Target, a STAS domain-containing protein from Beijerinckiaceae: MGETQGNTAPSNRAQEPRRARIVELPAALDLKAAAPLVAELLACRGDELLVDASRVERLGGQCLQALMSAAMTWKADELPLAIVDASQDFIDGLRRFGVALEDLTDRDFTK

Starting minibinder: SDDDLAAFFYHYVLTDPEKRAAFEEAESPEEREEVIADAFVRYLAKKRGPEGFPRSLEGTLEAIESFLAFLRRLL

Here is the predicted structure of the unmutated complex.
Amino acid sequence: MGETQGNTAPSNRAQEPRRARIVELPAALDLKAAAPLVAELLACRGDELLVDASRVERLGGQCLQALMSAAMTWKADELPLAIVDASQDFIDGLRRFGVALEDLTDRDFTK
Amino acid sequence: SDDDLAAFFYHYVLTDPEKRAAFEEAESPEEREEVIADAFVRYLAKKRGPEGFPRSLEGTLEAIESFLAFLRRLL
């Protein structure tokens, strides 16, 4: 009885069948954030990924590299990655490096 | 990579005094590091386009760590 794992409330909320992961980007995507960002993205590998860019106030080049290589990694894995709710500051940051939001996001996934 | 960092260093030091001036005018160590980091990525993007970036997250982590080690030796 106590060994029954059938209780769905606490353990099942994070394990829906879709397996979409959400990464919330910090306001400052600067040099200090770059390695932690890569580590967080790697921890999500193998799952569909939504990257929430709504809080971003500044985008540095090293964090951009992480997002670019993540997009390439998910594409190679044939899993969708999408940037969602991108702030204007995030979009402006991409523009400074000549990158369009469409270069980072799977169009089908964002529908 | 070490080759990309060496080419960037020659470009940053030898050919663009405005980037050196921006580096010297930075008000904090963190701002100084960000000036160099942004210049490096722009250099790679201009020279190589999207193919100048690592194609994997593991490669990007190595590039970041190599870049941080470069900054520590430079600064």

The site is mostly helical. Binder helix 3 lies against target L31, G61 and F97, the following loop reaches target Q65 and M72, and helix 4 covers a hydrophobic patch around target V38, L41 and L42.

All structures and outcomes here are computed predictions, not laboratory measurements. Each trial mutates the template, the best design so far, and mutations are kept only where stated. Residues belong to the binder unless marked as the target's.

## Trial 1

Problem: True or false: E34K/L68F is predicted to outperform the starting template.

Solution: False, it is predicted to bind far worse. In helix 3, E34 hydrogen-bonds to the backbone of target L31, a residue that L68 also contacts from helix 4. Lysine might seem to suit nearby target D30, but the variant cannot be placed reliably, leaving the cause unclear.

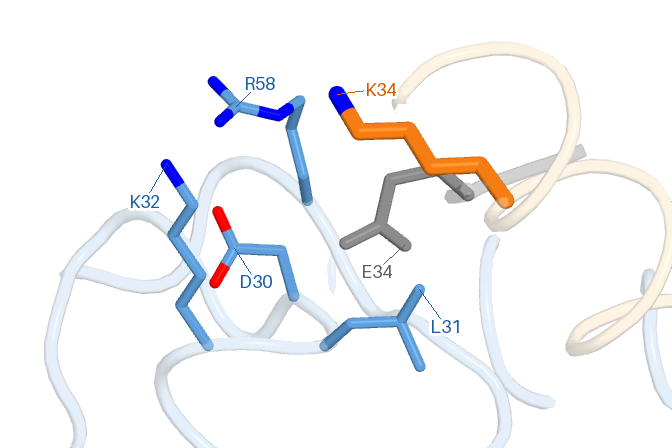
E34K near target D30, L31 and K32, with the old side chain gray, the new one orange and target residues blue. Dashes in these pictures mark polar contacts in a single prediction; the text goes by what most predictions agree on, which may be fewer bonds.

## Trial 2

Problem: What is the expected effect of F40Q/T60N on binding?

Solution: It is expected to diminish binding. Q40 gains a hydrogen bond to target Q62, while N60 keeps threonine's bond to target S69 and adds one to the target Q65 backbone. These contacts do not explain the decline, though burying polar amides may cost more than their bonds repay.

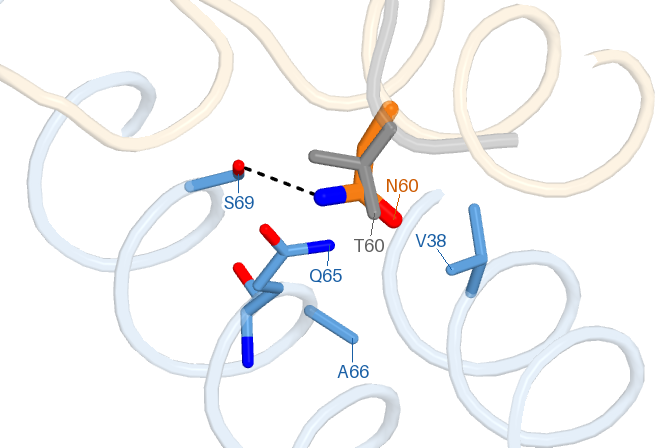
T60N beside target V38, Q65, A66 and S69.

## Trial 3

Problem: Would R55W/L57Q disrupt binding?

Solution: Yes, predicted binding weakens. In the loop, W55 rests on target M72 as arginine does. Q57, however, loses leucine's hold on target V38, L41, L42 and A70, and the binder shifts. A polar amide probably suits that hydrophobic patch poorly.

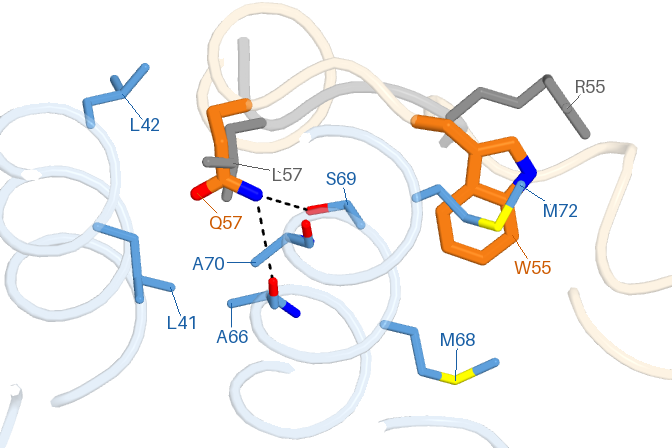
R55W/L57Q with target L41, L42, A70 and M72.

## Trial 4

Problem: Is predicted binding lower or higher after T60F/I64L?

Solution: Higher, and this variant becomes the template. In helix 4, F60 gives up threonine's hydrogen bond to target S69 but adds target V38 and Q62 to its contacts with Q65 and A66. L64 extends from target A34 to A35 and Q62. Broader nonpolar packing plausibly helps, although neither mutation is tested alone.

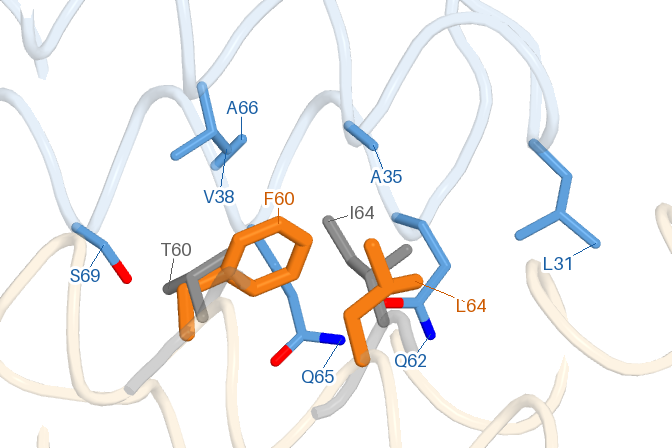
T60F/I64L with target A35, V38, Q62, Q65 and A66.

## Trial 5

Problem: True or false: D38H/F53I/S56Y would outperform the template.

Solution: False, predicted binding is far poorer, with no dependable placement. In the template, D38 hydrogen-bonds to the backbone of target G61, loop residue F53 lies against target Q65 and M68, and S56 only grazes the surface. Disturbing either firm contact could be responsible.

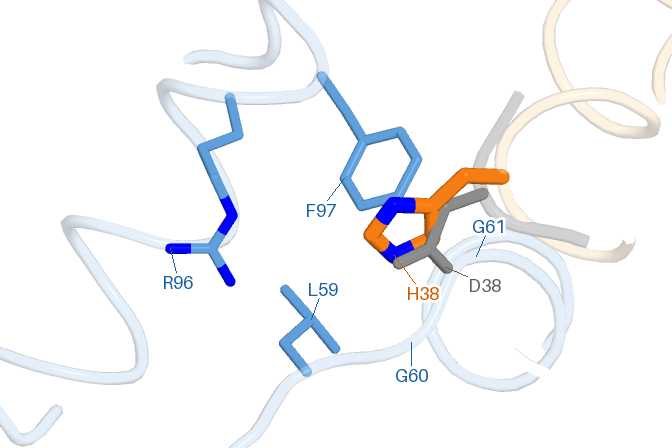
D38H near target G60, G61 and F97.

## Trial 6

Problem: In short, how should V41R/F67P affect binding?

Solution: It is expected to diminish binding greatly, and no convincing complex emerges. V41 sits against target G61, Q65 and F97, where arginine may be too large. F67 covers target L31 and Q62; proline removes its aromatic ring and may distort helix 4.

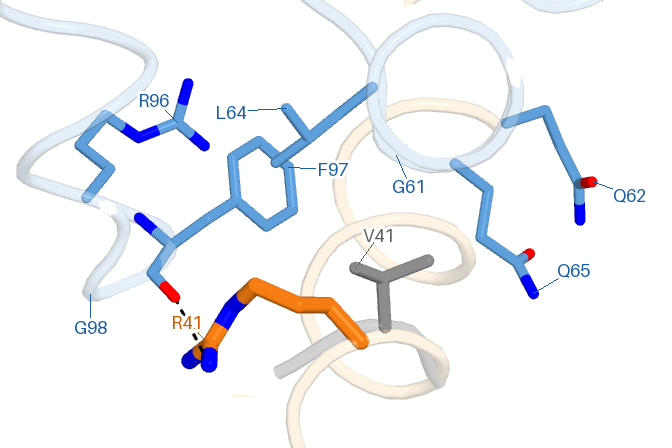
V41R near target G61, Q65 and F97.

## Trial 7

Problem: Would A37G/R55P disrupt binding?

Solution: No, modelled binding looks undisturbed. Position 37 makes little contact either way, and P55 only brushes target M72, where arginine rests more fully. E30 gains a salt bridge to target K32, which may offset that loss.

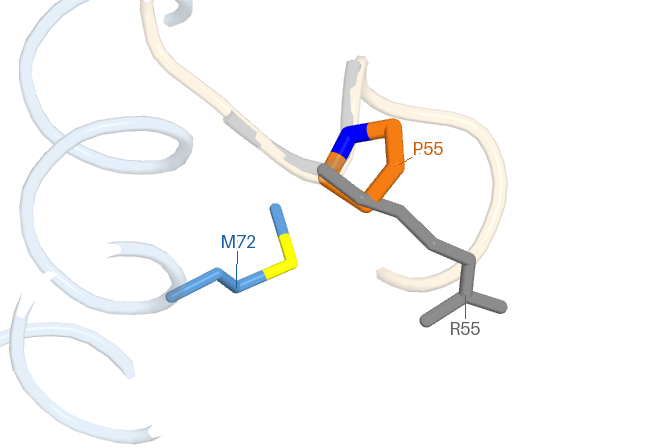
R55P beside target M72.

## Trial 8

Problem: Is predicted binding lower or higher after L57I/F60L/L61F?

Solution: Much lower, and the binder's position is uncertain. All three original helix 4 residues meet target V38, with L57 also reaching target L41, L42 and A70. The replacements remain hydrophobic, suggesting that this patch also demands the appropriate shape.

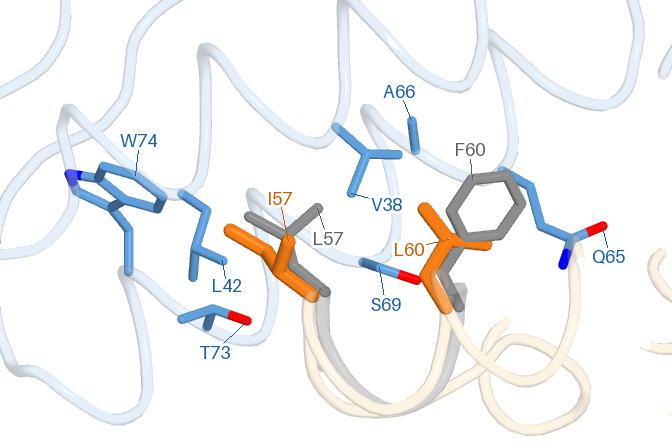
L57I/F60L near target V38, L42 and A66.

## Trial 9

Problem: True or false: L57K/F60V would bind better than the template.

Solution: False, it is predicted to fall far short, without a reliable bound arrangement. Lysine brings charge to where L57 meets target L41 and L42, while valine probably cannot span target V38 to Q62 as F60 does. Both may contribute.

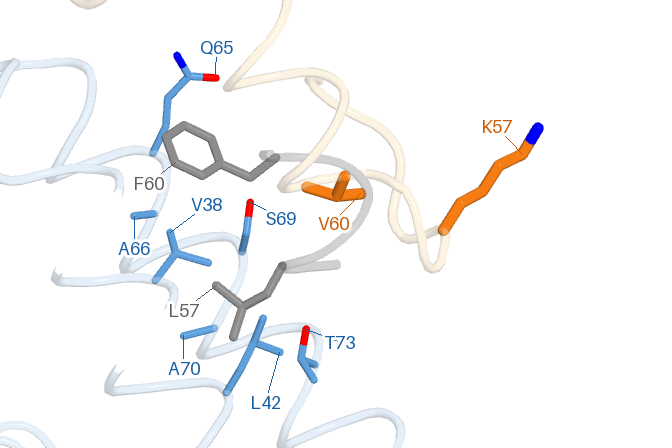
L57K/F60V laid onto the template's pose, near target V38, L42 and A66.

## Trial 10

Problem: What effect is expected from V41A/L61E/A63Q?

Solution: It is expected to enhance binding greatly, and becomes the template. The smaller A41 still touches target G61 and F97 but leaves target Q65, which now hydrogen-bonds to Q63; alanine there makes no lasting contact. E61 retains leucine's contact with target V38, and R42 gains a bond to the target R96 backbone. Closer seating of helix 3 and the added bonds may explain the gain, but no mutation is isolated.

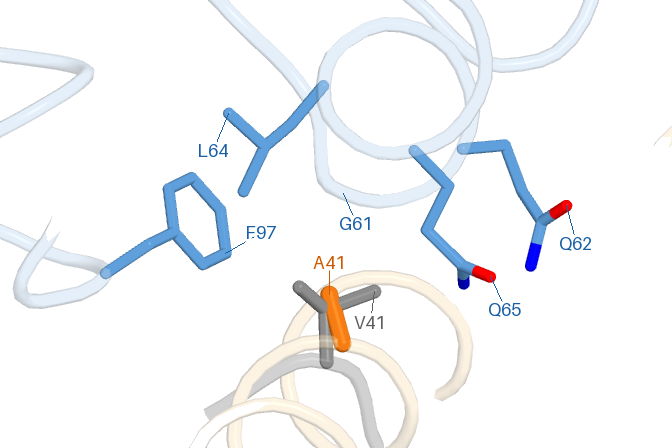
V41A with target G61, Q65 and F97.

## Trial 11

Problem: Would A37G/F40L/A45L disrupt binding?

Solution: No, predicted binding stays about level. Along helix 3, the G37 backbone bonds to target Q62, position 40 remains marginal, and L45 reaches target F97 and V99 more fully than alanine. L64 loses target Q62, perhaps cancelling those gains.

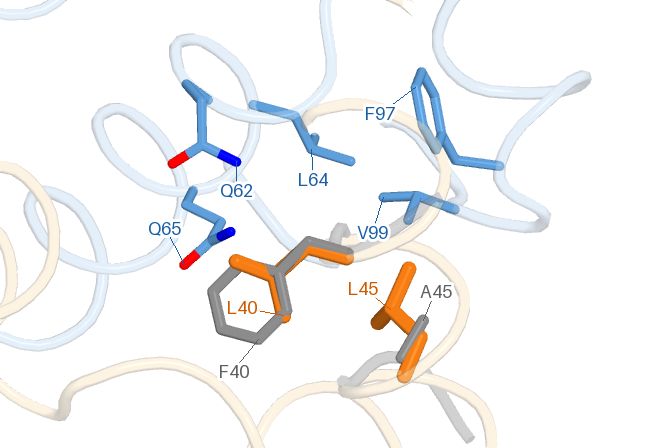
F40L/A45L near target Q62, Q65, F97 and V99.

## Trial 12

Problem: Is modelled binding lower or higher after E34P/L44V/E61M?

Solution: Far lower. P34 loses glutamate's contacts with target D30 and L31, including the bond to the L31 backbone, and may bend helix 3. V44 still skims target Q65 and M61 still meets target V38, making proline the likeliest cause.

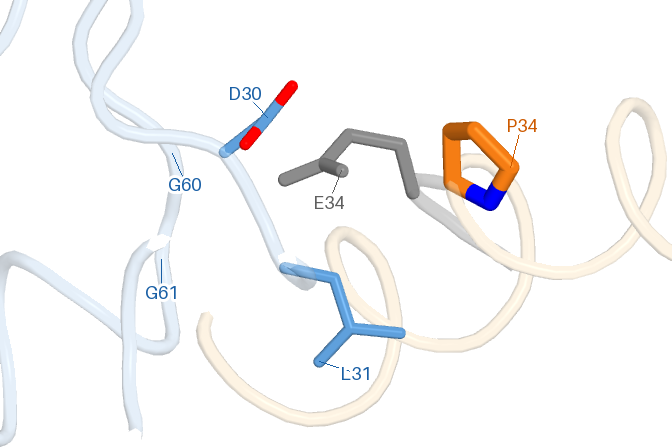
E34P near target D30 and L31.

## Trial 13

Problem: True or false: A37G/A45L would outperform the template.

Solution: False, the two are predicted to roughly tie. With F40 retained, G37 again bonds to target Q62, L45 meets target F97 and V99, and L64 loses target Q62. F40L therefore seems not to mask a benefit in trial 11.

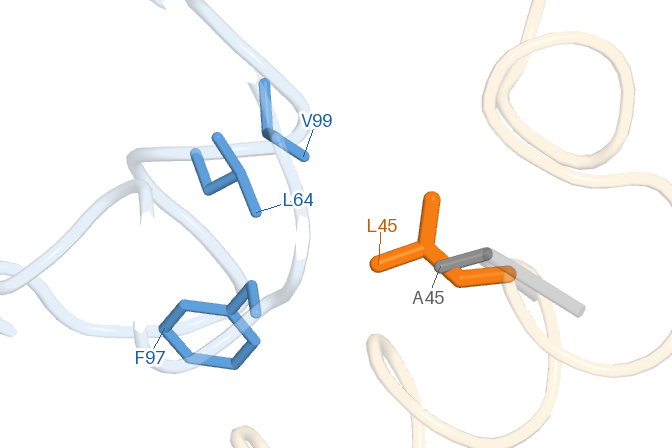
A45L beside target L64, F97 and V99.

## Trial 14

Problem: Briefly, what should Y10R/F40L do to binding?

Solution: Essentially no effect is expected. Position 10, in helix 1, has no stable contact with the target, and either residue at 40 only grazes target Q62 and Q65. Such peripheral placement probably explains the tolerance.

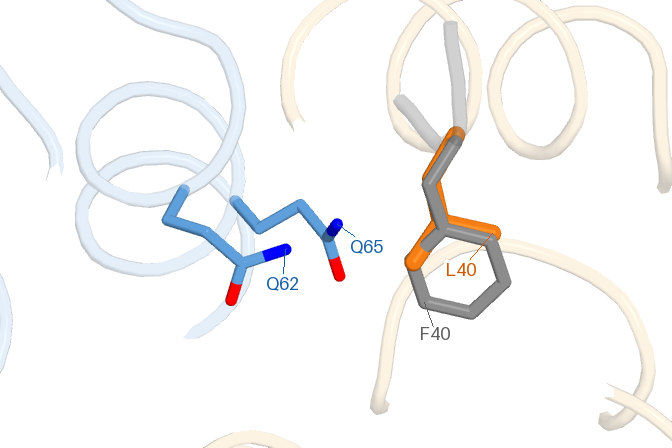
F40L near target Q62 and Q65.

## Trial 15

Problem: Would F53L/F60A disrupt binding?

Solution: Yes, predicted binding drops sharply. L53 preserves the loop's contacts with target Q65 and M68. A60 merely brushes target S69, abandoning the ring's contacts with target V38, Q62, Q65 and A66. That lost packing is probably the main cost.

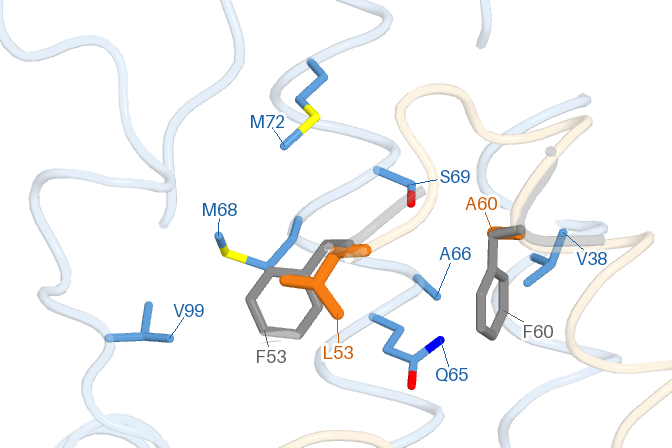
F53L/F60A with target V38, Q65, A66 and M68.

## Trial 16

Problem: Is predicted binding lower or higher after R42P/L57V/E61D?

Solution: Much lower. P42 loses arginine's contacts with target R96 and F97, and D38 releases target G61 and F97, suggesting a disturbed helix 3. The shorter V57 keeps target L42 and A70 but misses L41 and S69, which may add to the damage. D61 still touches target V38.

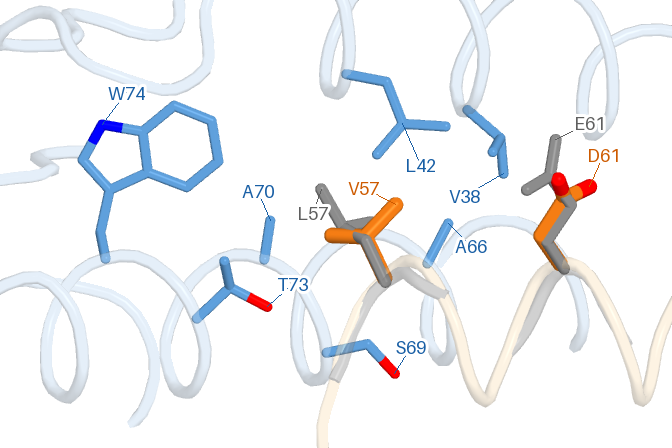
L57V/E61D near target V38, L42 and A70.

## Trial 17

Problem: True or false: E33D/A45Y/S56E would outperform the template.

Solution: False, it is predicted to underperform. The shorter D33 nearly loses target L31, while Y45 gains target G98 and V99, including a bond to the G98 backbone. E56 remains peripheral. Reduced coverage of target L31 may outweigh the gains, but the cause is unresolved.

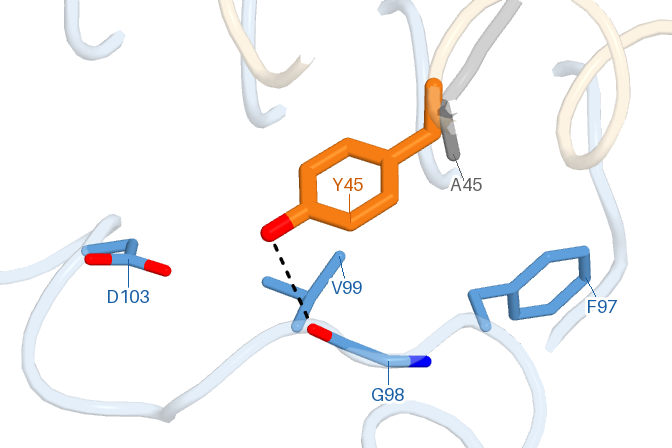
A45Y beside target F97, G98 and V99.

## Trial 18

Problem: What is the expected effect of E30Q/E61I?

Solution: Binding is expected to stay about the same. Q30 loses only a glancing contact with target K32, and I61 meets target V38 as glutamate does. The charge at 61 thus appears dispensable.

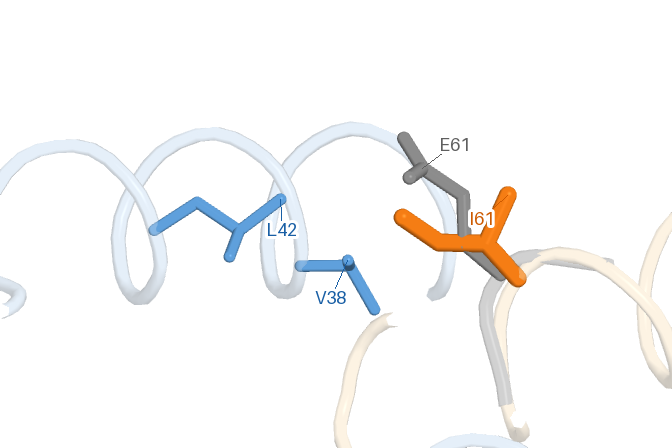
E61I beside target V38 and L42.

## What the target wants

The best design comes from trial 10, carries V41A/T60F/L61E/A63Q/I64L, and is predicted to bind far better than the start.

Final sequence: SDDDLAAFFYHYVLTDPEKRAAFEEAESPEEREEVIADAFARYLAKKRGPEGFPRSLEGFEEQLESFLAFLRRLL

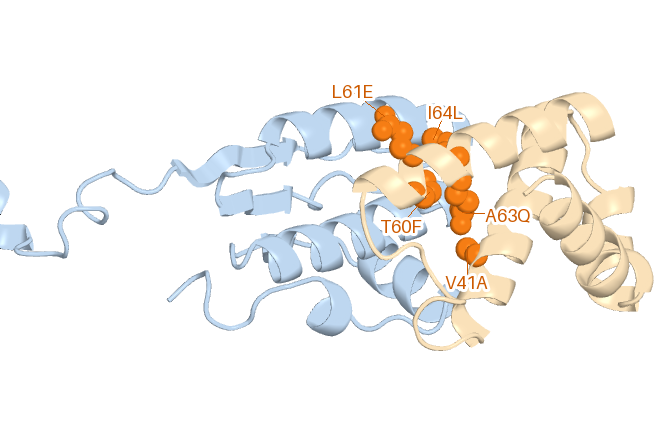
The final complex, with the target pale blue, the binder pale orange and side chains that differ from the start as orange spheres.

The predictions favor a fitted hydrophobic face on helix 4: leucine at 57 against target L41, L42 and A70, phenylalanine at 60 across target V38 and A66, and leucine at 64 against target A34 and A35. F67 and L68 cover target L31, while Q63 offers a hydrogen bond to target Q65 and loop residue F53 meets target M68.

On helix 3, they favor a small residue at 41 facing target G61 and F97, with E34, D38 and R42 bonding to the target backbone at L31, G61 and R96 respectively. These preferences are inferred from combined mutations. Positions 10, 30, 37, 55 and 61 tolerate some change, as do 40 and 45 with leucine.

The predictions argue against proline in the interface helices, polar or beta-branched residues at 57, and shrinking F60. Extra peripheral contacts do not by themselves ensure better predicted binding.